Student: The target is a core-binding (CB) domain-containing protein from Bacillaceae: MNFTDYLINVKNLNEVKASQYNHRLSTLKKYRIYNNEKVLSIHMLKRIKSLSKDTTKQYLRTINYHIEFLNDHNRM

The starting antibody Fv, numbered sequentially along each chain, is: VH: QVQLVQSGAEVKKPGASVKVSCKASGYGFTDSIFHWVRQAPGQGLEWMGRIDLFEDTIKYAPRLQDRVTMTRDTSTSTVYMELSSLRSEDTAVYYCARNDYNNHIYWGQGTTVTVSS VL: DVVMTQSPLSLPVTLGQPASISCKSSQSLLDNEGVSELNWFQQRPGQSPRRLIYEASNRDSGVPDRFSGSGSGTDFTLKISRVEAEDVGVYYCMQYRHDPFTFGQGTRLEIK

The two are predicted to dock like this:
């Protein structure tokens, strides 16, 4: 199960929203803000705020969803 | 700034096909989901489907899935919608809309397709 | 398919007065985030649609603050606090919680 499938099938998000979350995850990794850490840090938060003031909340939610995904994947 | 420029107006006979293009300017063509929406004269809006260029997936409205095909040409930053077996009730303005991963939305100018016998 | 029902379908309003448009969905539009996945669009005469509101209550960039959206689940409202001449057009709600995406019938706003 990849992250997009997790968002659709476990979190019950629509396909468009799930795709947008997966793309934001890719952006966070591209700028080396997030690299699969399982804890949100103050340094991540600061870098996300400087990346985009208007979409900070969406990027934080993206990281939280991915941490949930990694934790669920570990249990299974 | 992102702009979407659609192909020009078309006049078709019943039973023919039409292919409408939607050219995106700016960067990030493959970062977006493109929707097609049509509007018959004096009527409301109807969602036809989407092509997700990031996930490389397509979803068609069930009413149209037998007749609609959505494609892309990355080299020209263009998405296409083709509607086959045209009927008079397919007469409409056809819009493309681009939705990016930060939930911005941009609309093409619309393409009038007239189907008449 | 989710049916979106708008009322009224025709809305004559005196310039400077408030306007209110109702939209009801046949199914809940709430997602797992507690967010209602409903857009409001404006279509001025001869123009492409323009999104005003997303997620039921968030104004899109560049949309005047006289526009506000409210509601959750199945019942939604678009309000214009003081109607201006440029607000003439047709207003559509659209749900994007369920495939296929569906629009309301539209509400035609006119100045009296």
């Amino acid at each position: 199960m990849n992250f997009t499938d997790y968002l659709i099938n476990v979190k019950n998000l629509n396909e468009v929203k799930a795709s947008q979350y997966n793309h934001r995850l890719s952006t966070l990794k591209k700028y080396r803000i997030y690299n699969n850490e399982k804890v949100l840090s103050i340094h991540m938060l600061k870098r996300i705020k400087s990346l985009s003031k208007d979409t900070t909340k969406q990027y934080l939610r993206t990281i939280n969803y991915h941490i949930e995904f990694l934790n669920d994947h570990n249990r299974m | 700034q992102v702009q979407l420029v659609q192909s020009g107006a078309e006049v078709k006979k019943p039973g023919a096909s039409v292919k409408v293009s939607c050219k995106a300017s700016g960067y990030g063509f493959t970062d977006s989901i493109f929707h097609w929406v049509r509007q018959a004269p004096g009527q409301g809006l109807e969602w036809m489907g989407r092509i997700d260029l990031f996930e490389d997936t397509i979803k068609y409205a069930p009413r149209l899935q037998d007749r609609v095909t959505m494609t892309r040409d990355t080299s020209t930053s263009t998405v296409y919608m083709e509607l086959s077996s045209l009927r008079s009730e397919d007469t409409a303005v056809y819009y493309c809309a681009r939705n990016d991963y930060n939930n911005h939305i941009y609309w093409g100018q619309g393409t009038t397709v007239t189907v008449s016998s | 398919d989710v049916v979106m029902t708008q009322s009224p379908l025709s809305l004559p309003v005196t310039l400077g007065q408030p306007a209110s448009i109702s939209c009801k969905s046949s199914q809940s539009l709430l997602d797992n985030e507690g967010v209602s996945e409903l857009n409001w669009f404006q279509q001025r005469p001869g123009q492409s649609p323009r999104r005003l509101i997303y997620e039921a209550s968030n104004r899109d960039s560049g949309v005047p603050d006289r526009f506000s959206g409210s509601g959750s689940g199945t019942d939604f409202t678009l309000k214009i606090s003081r109607v201006e001449a440029e607000d003439v057009g047709v207003y559509y709600c659209m749900q994007y919680r369920h495939d296929p995406f569906t629009f309301g019938q539209g509400t035609r706003l006119e100045i009296k």

Tutor: All structures and binding effects here are predicted from modelled interfaces, not measured.

Student: What does heavy-chain E55M do in the first trial?

Tutor: It is predicted to weaken binding. Methionine still touches target S19, but gives up glutamate's hydrogen bonds to target T4 and N22, a plausible cost.

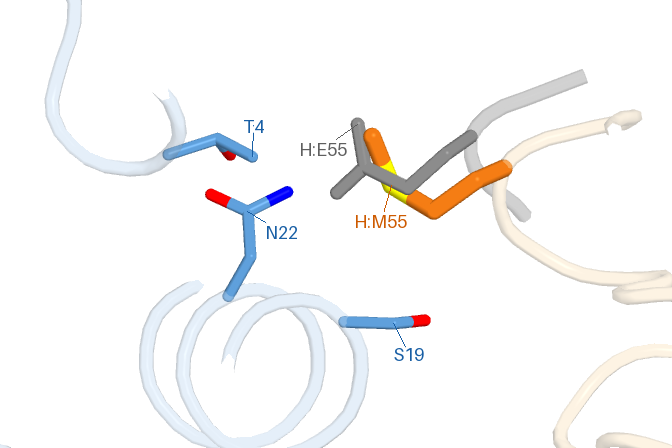
Heavy-chain E55M (old side chain gray, new orange) with target T4, S19 and N22 (blue). Each close-up shows one of several predicted models, with close polar atoms joined by dashes; some don't hold up in repeat predictions, and the text doesn't count them.

Student: And light-chain N32G?

Tutor: The modelled interface improves, making this the best design so far. Asparagine rested against target K11, whereas glycine forms a backbone-to-backbone hydrogen bond with target N12. Its flexibility may let the loop settle better, although light-chain E33 loses its salt bridge to target R61.

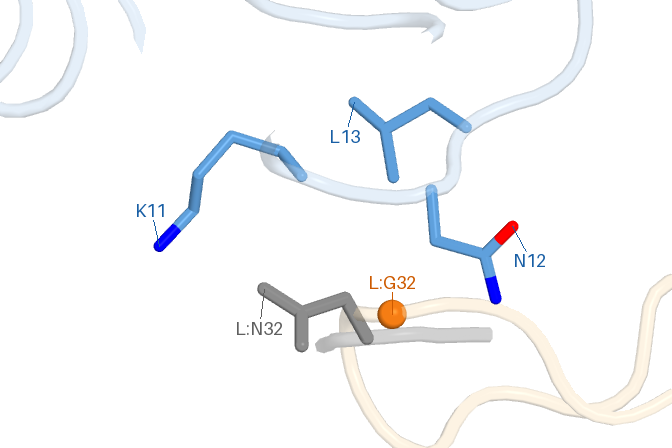
Light-chain N32G with target K11, N12 and L13.

Student: What about adding light-chain E33D?

Tutor: Predicted binding is about the same, so glutamate stays. The shorter acid keeps the salt bridge to target K17 and hydrogen bonds to target Y21 and Y65. It trades contact with target L13 for a bridge to R61, apparently an even exchange.

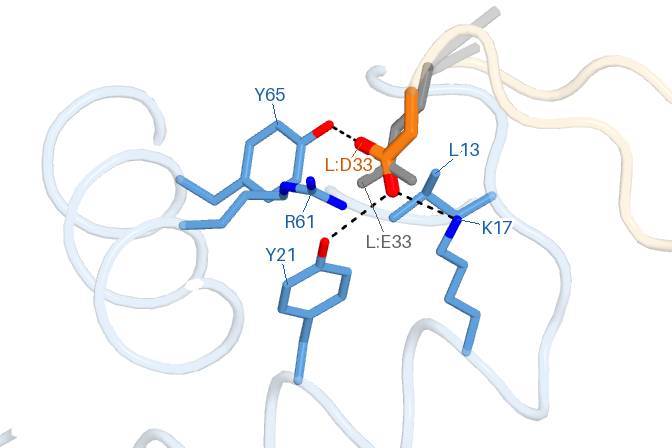
Light-chain E33D with target L13, K17, Y21, R61 and Y65.

Student: How does heavy-chain R50E fare?

Tutor: It is expected to reduce affinity sharply. Arginine formed a salt bridge with target E15 and lay against target V16. Glutamate loses both and puts like charges together, probably turning attraction into repulsion.

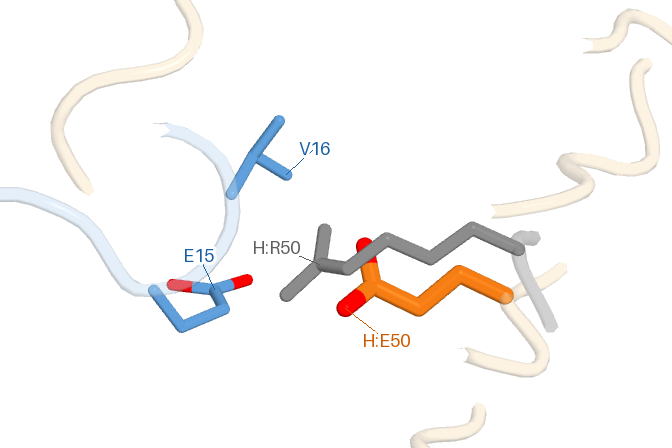
Heavy-chain R50E with target E15 and V16.

Student: And heavy-chain D52N+F54E?

Tutor: The modelled interface deteriorates. Asparagine preserves the hydrogen bond to target S19. Phenylalanine, however, covered target N22, H23 and S26, while glutamate reaches only H23, albeit with a hydrogen bond. Losing the ring may be the cost, though neither mutation is tested alone.

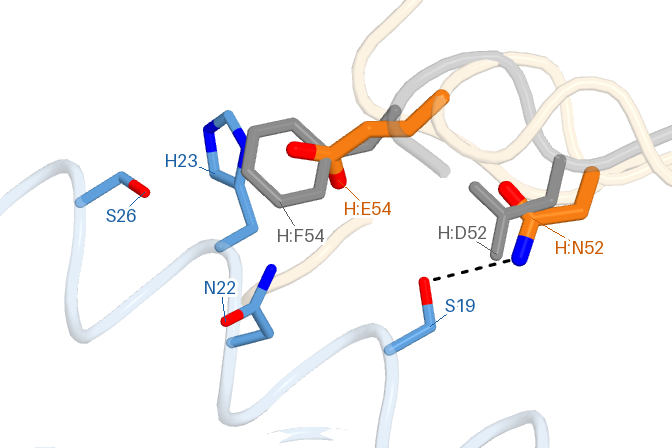
Heavy-chain D52N+F54E with target S19, N22, H23 and S26.

Student: What of heavy-chain R50Y + light-chain E33K+R97K?

Tutor: Together they are predicted to weaken binding greatly. The antibody cannot be placed reliably, so its new contacts are unknown. The mutations remove salt-bridge partners of target E15 and K17, and light-chain K33 might repel the latter.

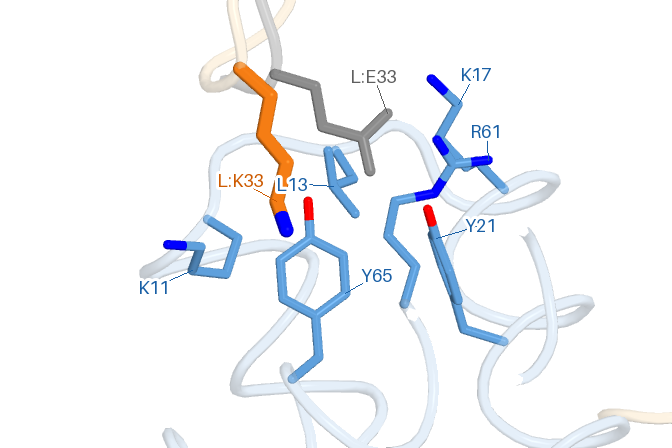
Light-chain E33K, overlaid on the earlier design's pose, with target residues including K17, Y21 and Y65.

Student: And heavy-chain Y101P + light-chain E37L?

Tutor: This pair is expected to enhance affinity, and both are carried forward. Tyrosine touched target Q20, H23 and R24, while proline keeps only H23. Leucine replaces a salt bridge to target K17 with packing against target N14 and K17. Proline may stiffen its loop, and leucine may be easier to bury than a charge, but their contributions cannot be separated.

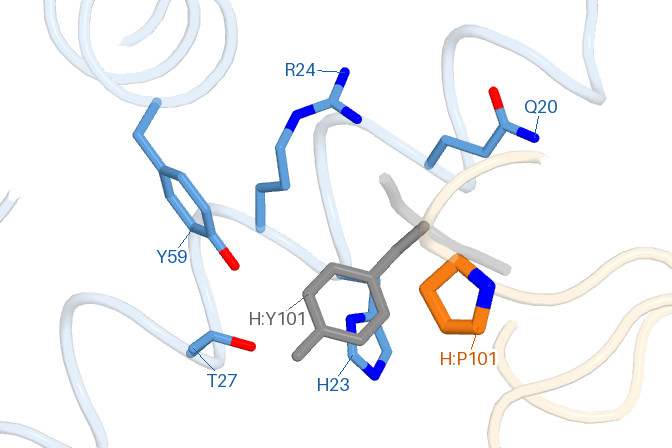
Heavy-chain Y101P with target residues including Q20, H23 and R24.

Student: What happens with heavy-chain E55M+N99Q + light-chain V35D?

Tutor: The modelled interface improves, and all three join the best design so far. Valine only grazed target K17, whereas aspartate forms a salt bridge with it. Methionine lies against target S19 and N22 without the former hydrogen bonds, and glutamine loses asparagine's hydrogen bond to target Q20. Since E55M alone was unfavorable earlier, the new bridge is a plausible but unproven source of the gain.

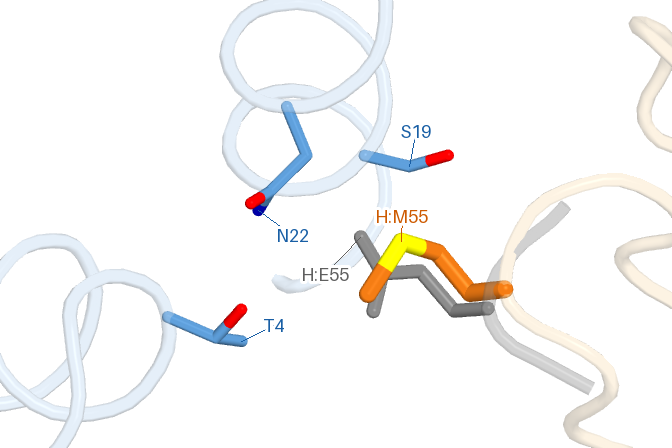
Heavy-chain E55M with target T4, S19 and N22.

Student: And light-chain D31W?

Tutor: It is predicted to weaken binding severely, and no dependable bound structure emerges. Tryptophan cannot replace aspartate's salt bridge to target K17, and its bulk may not fit there.

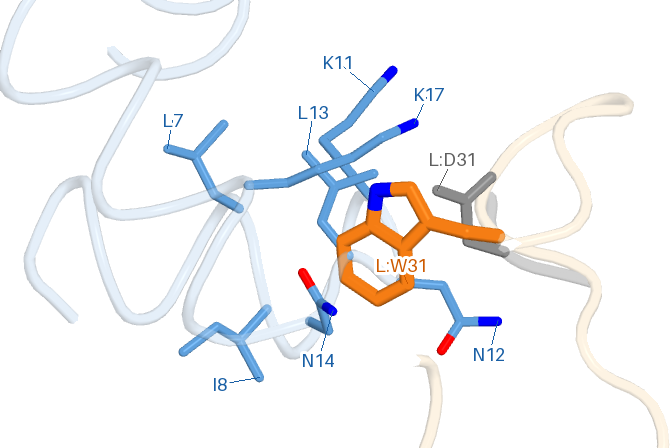
Light-chain D31W, overlaid on the earlier design's pose, with target residues including L13, N14 and K17.

Student: What does light-chain E33D do in the current background?

Tutor: Expected affinity is essentially unchanged, and glutamate again stays. Aspartate retains the bonds to target K17, Y21 and Y65, and adds a bridge to target R61 while losing packing against the tyrosines. The acidic group seems to matter more than side-chain length.

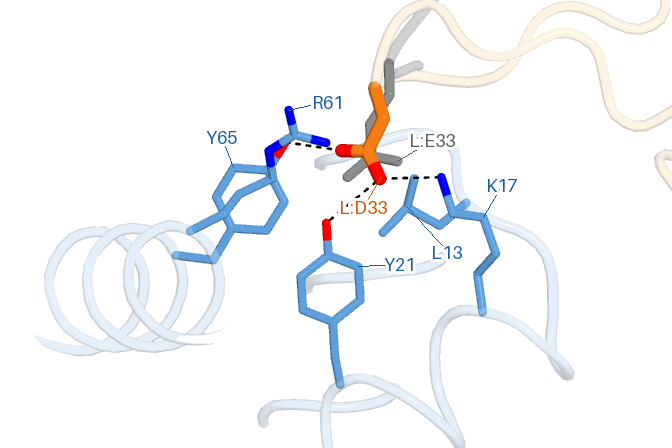
Light-chain E33D with target L13, K17, Y21, R61 and Y65.

Student: How about heavy-chain D31T+R50P + light-chain D35T?

Tutor: That combination is expected to reduce affinity. Heavy-chain T31 touches target H23 without aspartate's hydrogen bond, proline loses arginine's contacts with target E15 and V16, and light-chain T35 gives up the bridge to target K17. Any of these losses could contribute.

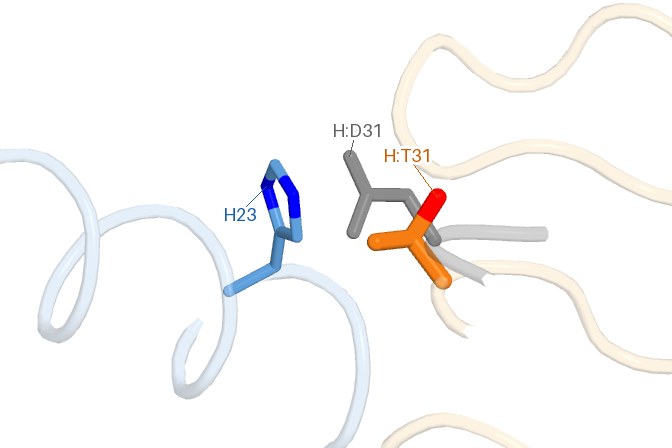
Heavy-chain D31T with target H23.

Student: And light-chain G32D+L37D?

Tutor: The modelled interface deteriorates markedly. Light-chain D32 touches target K11 and N12 but lacks glycine's backbone hydrogen bond. Light-chain D37 turns packing against target N14 into a hydrogen bond and bridges to target K17, while light-chain D35 loses its own bridge. The acids may be crowding around one lysine, or the loop may need glycine.

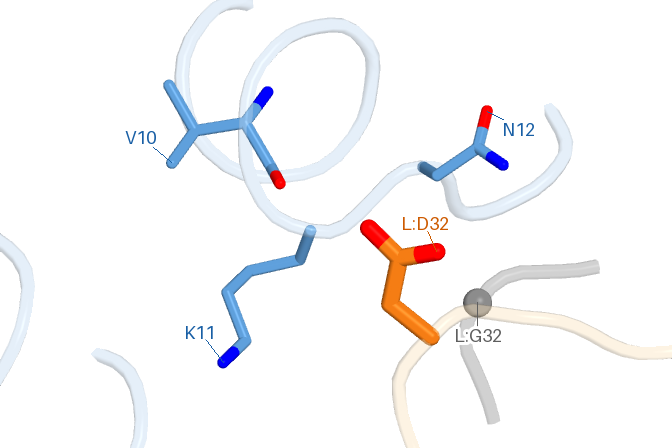
Light-chain G32D with target V10, K11 and N12.

Student: What about heavy-chain Y27D+N102L + light-chain E33W?

Tutor: Binding is predicted to weaken greatly. Heavy-chain position 27 has no stable target contact either way, while leucine gains contacts with target R24, T55, Q58 and Y59. Tryptophan touches more of the target than glutamate, but loses the bridge to target K17 and hydrogen bonds to target Y21 and Y65. Light-chain G32's backbone bond also disappears. Extra contact apparently cannot offset these losses, though no mutation is isolated.

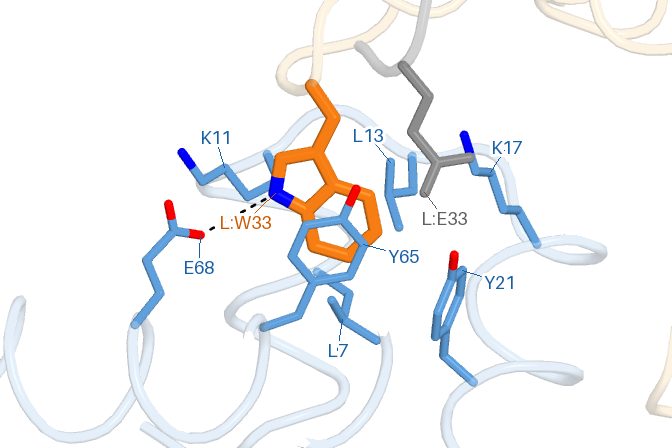
Light-chain E33W with target residues including K17, Y21, Y65 and E68.

Student: And light-chain G32D+E33L?

Tutor: These are expected to reduce affinity substantially. Leucine keeps glutamate's packing against target L13, Y21 and Y65 but none of its polar bonds. Aspartate again forfeits the backbone bond to target N12. Either loss could matter.

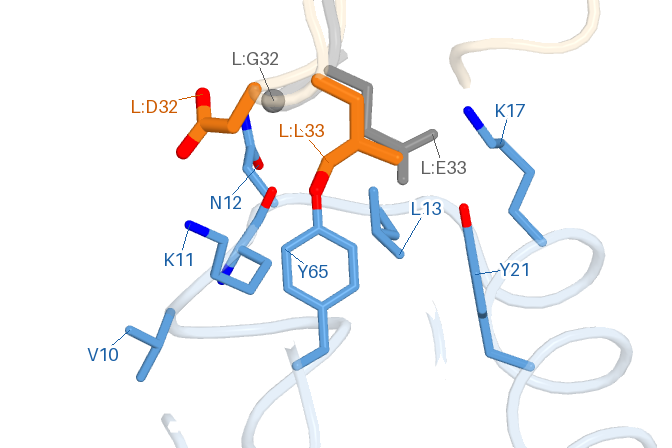
Light-chain G32D+E33L with target residues including N12, K17, Y21 and Y65.

Student: What comes of heavy-chain D31L+F54Q+P101T?

Tutor: The modelled interface deteriorates. All three positions still touch target H23, with leucine losing a hydrogen bond to it and glutamine and threonine each gaining one. Glutamine also bonds to the backbone of target S19, but loses phenylalanine's packing against target N22 and S26. As with heavy-chain F54E, this suggests the ring is useful.

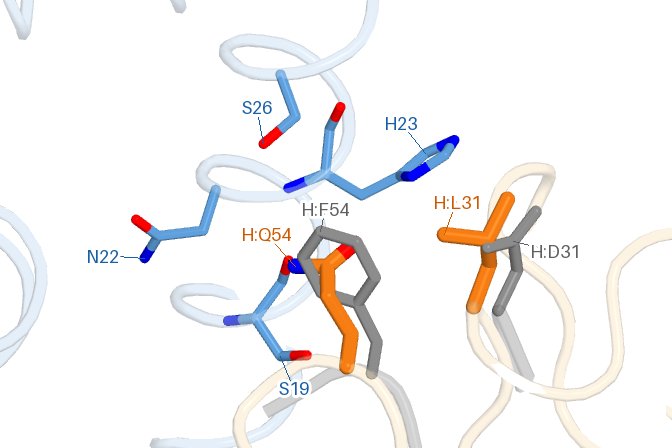
Heavy-chain D31L+F54Q with target S19, N22, H23 and S26.

Student: Which design is best overall?

Tutor: The one carrying heavy-chain E55M+N99Q+Y101P + light-chain N32G+V35D+E37L, predicted to bind far more strongly than the start: VH: QVQLVQSGAEVKKPGASVKVSCKASGYGFTDSIFHWVRQAPGQGLEWMGRIDLFMDTIKYAPRLQDRVTMTRDTSTSTVYMELSSLRSEDTAVYYCARQDPNNHIYWGQGTTVTVSS VL: DVVMTQSPLSLPVTLGQPASISCKSSQSLLDGEGDSLLNWFQQRPGQSPRRLIYEASNRDSGVPDRFSGSGSGTDFTLKISRVEAEDVGVYYCMQYRHDPFTFGQGTRLEIK

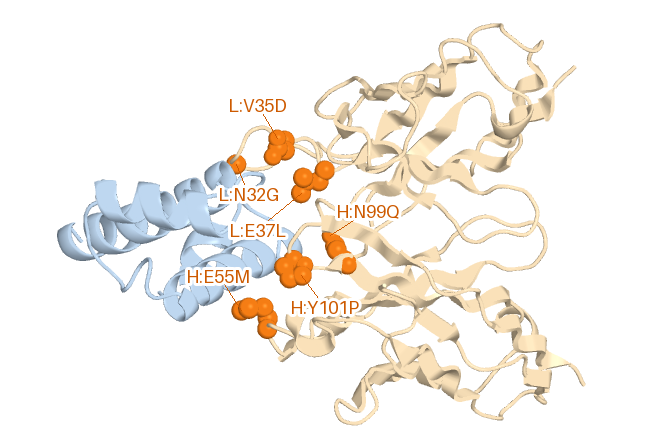
The final complex, with the target pale blue, the binder pale orange and mutated side chains as orange spheres.

Student: So what does this target want from a binder?

Tutor: The predictions favor acids around target K17, supplied by light-chain D31, E33, D35 and E55. Light-chain position 33 takes either acid, each also bonding to target Y21 and Y65. They favor glycine at light-chain 32 for its backbone bond to target N12, and arginine at heavy-chain 50 against target E15 and V16.

Less certainly, because the evidence comes from combined mutations, they favor heavy-chain F54 and P101 against target H23, and light-chain L37 against target N14.

They disfavor an acid at heavy-chain 50, tryptophan at light-chain 31, and combinations that remove the acid at light-chain 33 or put aspartate at light-chain 32. Preserving well-placed charges and hydrogen bonds appears to count for more than simply touching more of the target.